Mutating a helical minibinder against an archaeal Mrr domain protein

Target, from an archaeal type IV restriction endonuclease Mrr domain-containing protein: MSTKEIYRMVLKYLSDNATPAIKHRYRLKESIMKMGPAGFSFESYVGQILRHFGYKVKSIGAKMQGRCVIHEVDLALESENGKKWLVECKYHNFPGRYTGLKESLYTHARFLDLGEKFDNEMLVCNTKVSPEAITYATCIGQRILSWRFPQNMGLETMIEQKKLYPVTILGPSKKELYLLSENNIMIAKDLLDVDLYELAQKTRIPIKRLVFLQRLTNQIIG

Starting binder, 65 residues: SRRRRRRREKARLKRRILRTLRKYIRANASGGASQEELDRMALELLDLLDQLQDVDYLMEQDDDQ

Predicted complex (target, then binder):
């Protein structure tokens, strides 16, 4: 039996049988892993998270000419102090993966080739990060934002602190997720502040279904 | 070898996960276990899954050497 099969079996049984407190420990991580199969952009979601922490999203997935080659930049951000940030997003739809030194080296090489366009670099991932990647990143001034690193301010903590749960936590269909994504509804809580009639018209999702998703959002936040 | 040792550790973790899962299922079905006992088994399962992830990472790192 593969690691993936064991994970699926255990998490499904816990989902069906565990108390809410136990379920909470893994529900967020699972909802993020569901983004990949649904074609839901992790880098777009990270951009929306970082907006709540003082960043402006300048571009997503833009191609930029470096000194040597063209790069596809996952996120270009501007922080409150006017610094320009190159952000590399590493996404895994399976929990058995680490983000390692190779990803950190790759990010830095891209940063150097994009030279004058950026002041700072960041590597964001939904996984654990290796000690070697942390050591290298610290040495060269690269920020890492992994699932639980930095301690007490990893991606999990940032999401939980401001309740920035992805809409995948609500269990939408693949079609619903695509339509919501096309309309930049990636954070569940945004359903509380949007005109649901306008969203229904734009997405062609029935208003009653959107109201149901909004109700689920209130239950998760509350 | 290092890879052989890690493969044995991975196999032991998988067996322990499946054994713990079977105990948890039986305890749930019987109705005789306290919620504290059930929660402890669930937390052990999550911890073992995390350990399995670490072993897979170390094995992948060894293959790159």

The site combined a largely hydrophobic helical surface of the target (I6, Y7, M9, V10, L11, Y13, L14, I22, Y26) with a more polar region around its P95–Y98 loop and K128. Binder helix 1 lay along target I6, M9 and Y13, while helix 2 ran from target I22 across V10 to the loop. All structures and binding outcomes here were computed, with no measurement behind them. Each mutant was built on and compared with the baseline, the best design up to that point.

1. L49→M + Q53→D. In binder helix 2, L49 rested on target Y7, V10 and L11, and Q53 hydrogen-bonded to the backbone of target P95 and R97. The ranking was essentially unchanged, and the starting design remained the baseline. M49 kept the same partners, while D53 touched target G96 and hydrogen-bonded to Y7. The glutamine's bonds to the loop appeared replaceable.

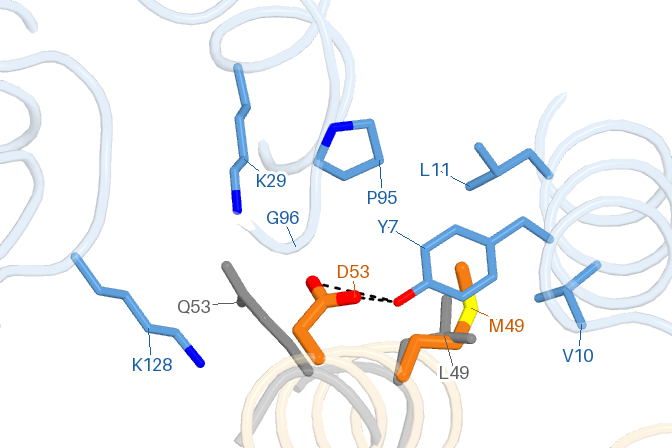
L49→M and Q53→D near target Y7, V10, L11 and G96, with old side chains gray, new ones orange and target residues blue. Each close-up shows one of several predicted models, with close polar atoms joined by dashes; the text counts only contacts that most of the models share.

2. K10→T + Q53→S. K10, in helix 1, only grazed target T3, while Q53 reached the target loop and K128. Predicted affinity held level, and neither mutation was kept. T10 had no lasting contact, and S53 lay against target G96 without the backbone bonds, again suggesting that they contributed little.

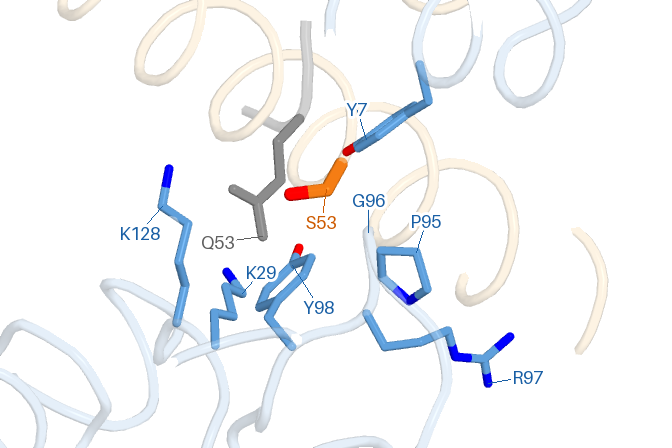
Q53→S beside target Y7, the P95–Y98 loop and K128.

3. D54→S + D56→E. Late in helix 2, D54 formed a salt bridge with target K128 and a hydrogen bond with Y98, and D56 hydrogen-bonded to target T3. The mutant ranked higher and became the baseline. S54 hydrogen-bonded to target K128 and the G96 backbone, E56 added packing to its bond with T3, and binder Y57 gained a bond to target R97. A small hydroxyl may fit the loop better, and the longer glutamate may reach T3 more easily, but neither mutation was tested alone.

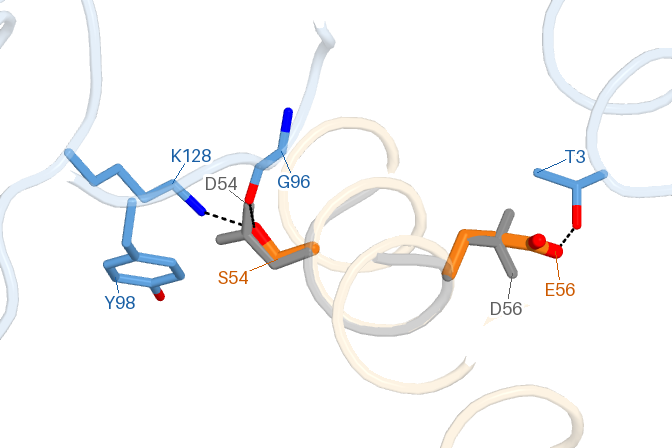
D54→S and D56→E with target T3, G96, Y98 and K128, the old binder overlaid on the new pose.

4. L43→A + L46→A. Midway along helix 2, L43 contacted target I22 and R25, and L46 contacted target L14. Computed binding went down sharply, so both leucines stayed. The mutant could not be placed reliably on the target. Trimming both side chains to methyl groups probably removed essential hydrophobic packing, though the share of each was unresolved.

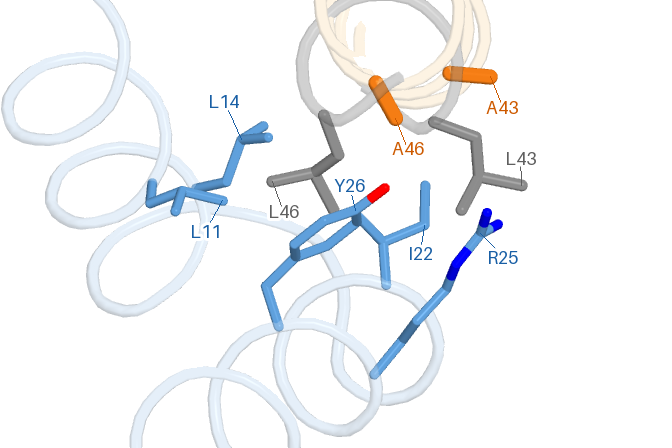
L43→A and L46→A opposite target L14, I22, R25 and Y26.

5. I25→R. Binder I25, in helix 1, leaned on target Y13. The mutant ranked alongside the baseline and was not adopted. The arginine met the same ring, its long aliphatic stem plausibly standing in for isoleucine.

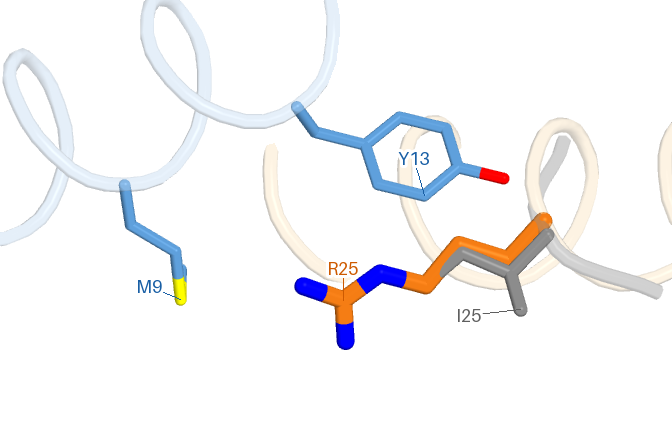
I25→R next to target M9 and Y13.

6. L49→M. Binder L49 sat among target Y7, V10 and L11. There was no appreciable change in predicted affinity, and leucine was retained. M49 reached Y7 and V10 but not L11, so this patch seemed to tolerate another hydrophobic side chain of similar size.

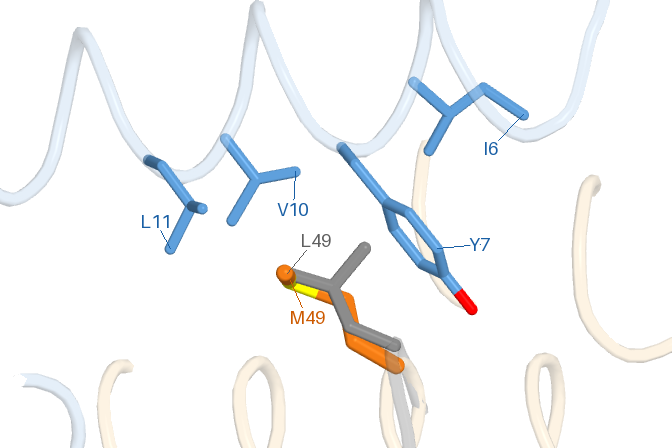
L49→M among target I6, Y7, V10 and L11.

7. E56→H + Y57→S. E56 hydrogen-bonded to target T3, while Y57 covered target G96 and R97 and bonded to the latter. The modelled interface deteriorated, and the pair was dropped. H56 touched T3 without a hydrogen bond, and S57 touched target F94. Binder D50 and S54 also lost their polar links to target K128, as did S54 to G96. One or both original residues may have steadied this end of the helix.

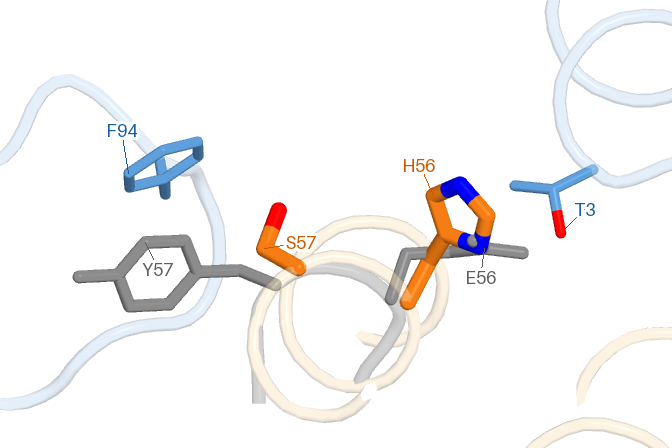
E56→H and Y57→S with target T3 and F94, the old binder overlaid on the new pose.

8. L21→E + I25→L. In helix 1, L21 lay against target M9 and Y13, and I25 shared Y13. Predicted affinity decreased steeply, leaving the baseline in place. The binder shifted: E21 moved to target M1 and I6, L25 scarcely reached M9, and binder K14 lost its hold on M1 and I6. A carboxylate on a hydrophobic patch was the likelier cause, although the mutations were not separated.

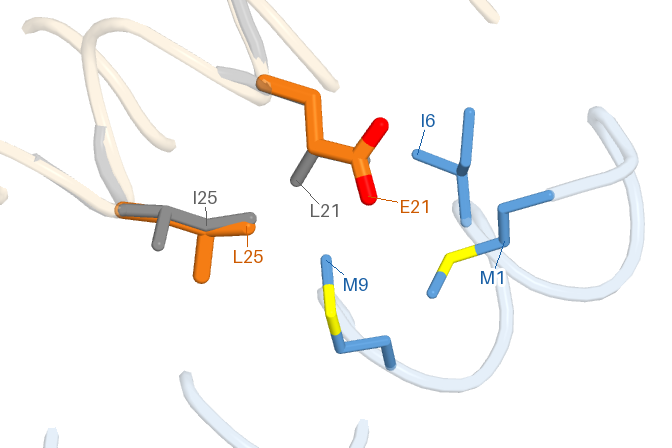
L21→E and I25→L with target M1, I6 and M9, the old binder overlaid on the new pose.

9. I25→R + Y57→W. I25 contacted target Y13, and Y57 lay over target G96 and R97. Computed binding went up, and both mutations entered the baseline. Binder R25 stayed on Y13, W57 spread across target F94, R97 and Y98, and binder N28 gained a hydrogen bond to target N17. Since I25→R alone had been neutral, the gain probably came from the broader indole ring covering more of the loop.

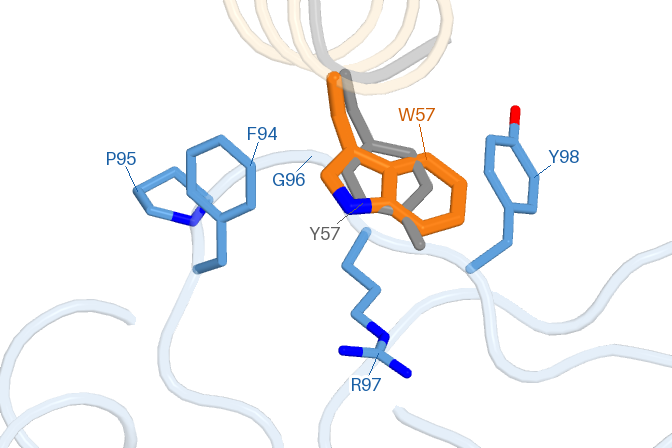
Y57→W against the target segment from F94 to Y98.

10. I17→V + D50→H. I17, in helix 1, touched target I6, and D50, in helix 2, formed salt bridges with target K29 and K128. This mutant ranked far lower and was discarded. V17 still touched I6, whereas H50 rested on target Y26 and K29 without either bridge, and binder S54 lost its bond to target G96. Removing the negative charge between the lysines seemed the main cost, though valine may have contributed.

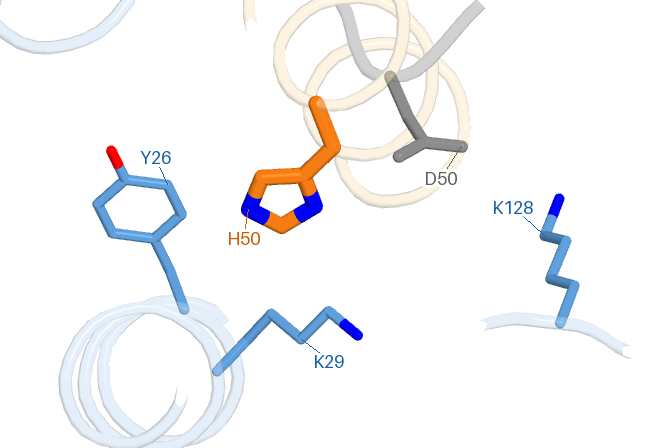
D50→H near target Y26, K29 and K128.

11. R25→I + D50→T. Binder R25 lay on target Y13, and D50 paired with target K29 and K128. A large decrease in predicted affinity followed, and the baseline stood. I25 kept the Y13 contact, but T50 met only target P95. Isoleucine and arginine had been interchangeable in mutant 5, which pointed to the missing carboxylate.

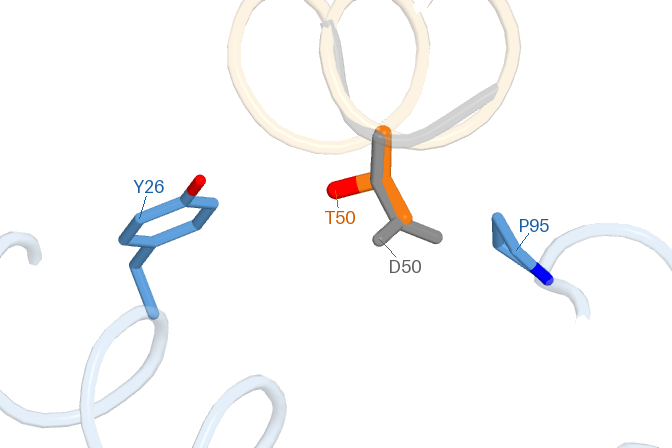
D50→T with target Y26 and P95, the old binder overlaid on the new pose.

12. K10→Y + L52→H. K10 brushed target T3 from helix 1, and L52 rested on it from helix 2. Computed binding stayed about the same, so neither mutation was carried forward. Both new side chains hydrogen-bonded to T3, perhaps gaining little over the bonds they could make with water.

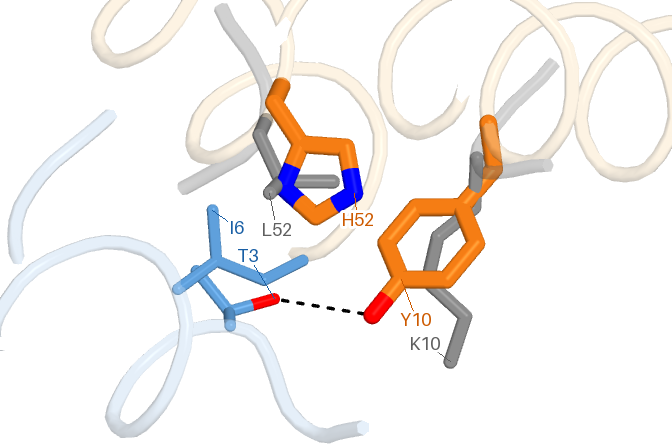
K10→Y and L52→H around target T3 and I6.

13. N28→Y + W57→T. N28, in helix 1, hydrogen-bonded to target Y13 and N17, and W57 covered target F94, R97 and Y98. The modelled interface deteriorated markedly, and the mutant was set aside. Y28 touched N17 but made neither bond. T57 contacted target G96 and R97 and bonded to the G96 backbone, leaving the aromatic residues behind. Either the lost asparagine bonds or the lost ring packing could have been responsible.

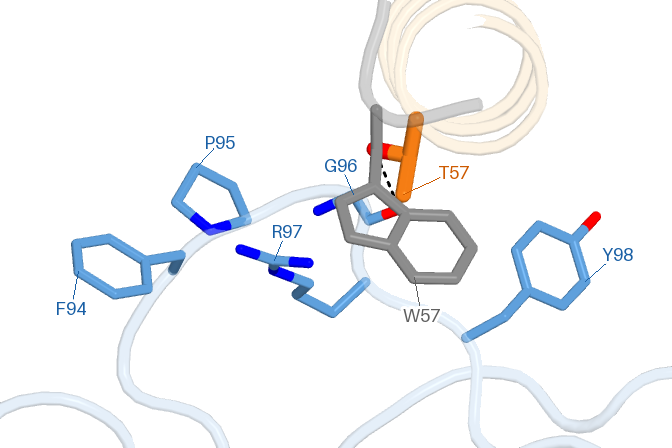
W57→T beside target F94, G96, R97 and Y98.

14. L46→W + D50→Q. L46 sat against target L14 and Y26, one helical turn from D50 and its bridges to target K29 and K128. The pair ranked far below the baseline and was not kept. W46 retained only Y26, and Q50 touched target P95 without salt bridges. This fitted the other replacements of D50, although the bulky tryptophan may also have disturbed the helix, since binder A42 and L43 lost contacts.

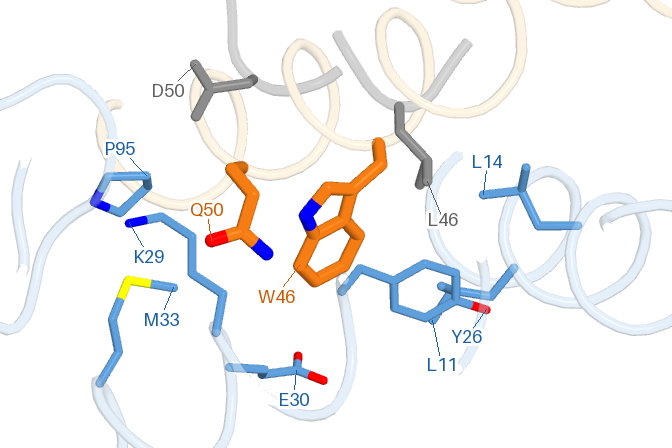
L46→W and D50→Q facing target L14, Y26, K29 and P95.

15. Q53→A. In this baseline, Q53 touched target Y7 and P95 without its original hydrogen bonds. Predicted affinity increased, and the mutation was kept. A53 stayed on P95, and binder L58 reached target Y98, while S54 lost contact with Y98 and W57 with target F94. The contacts did not clearly explain the gain. Alanine is small and favors helices more than aspartate or serine, which had made no difference in paired mutations of the starting design.

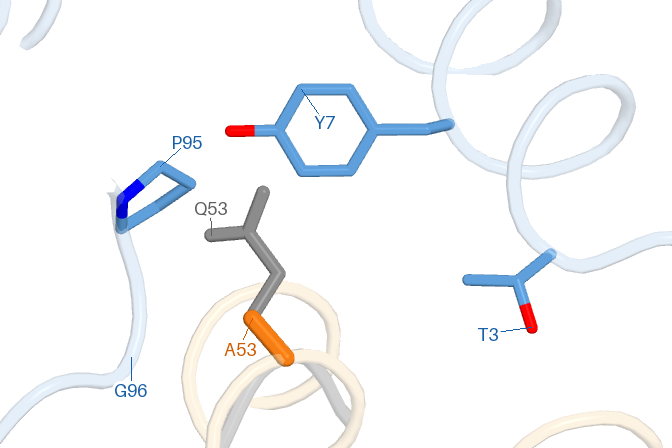
Q53→A near target Y7, P95 and G96.

Mutant 15 was the best design overall. It carried I25→R + Q53→A + D54→S + D56→E + Y57→W and ranked far higher than the start.

Final binder: SRRRRRRREKARLKRRILRTLRKYRRANASGGASQEELDRMALELLDLLDQLASVEWLMEQDDDQ

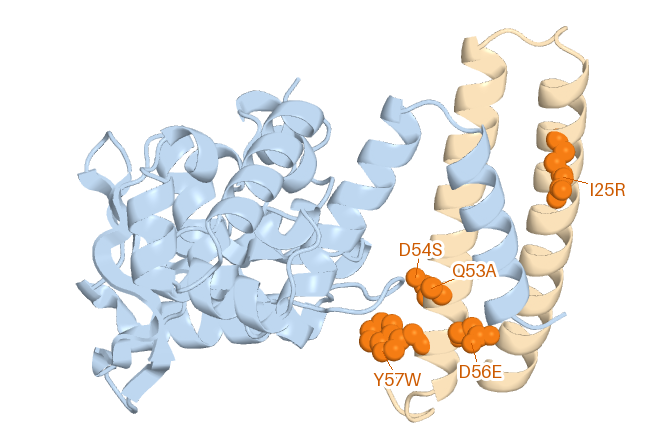
The final complex, with the target pale blue, the binder pale orange and side chains that differ from the start as orange spheres.

For this target, the predictions favored a hydrophobic binder face: L21 on target M9 and Y13, L43 and L46 across target L14, I22 and Y26, and leucine or methionine at position 49 over target Y7 and V10. Beside that face they favored aspartate at position 50, between target K29 and K128. Near the target loop, the preferred binder residues were a small alanine at 53 and a broad aromatic at 57, with S54 and E56 as a pair bonding to target G96, K128 and T3. Binder N28, bonded to target Y13 and N17, appeared worth preserving, while positions 10, 25 and 52 tolerated some change. The changes to avoid, all inferred from paired mutations, were a negative charge at 21, truncation of both central leucines, loss of the acid at 50 and a small polar residue at 57.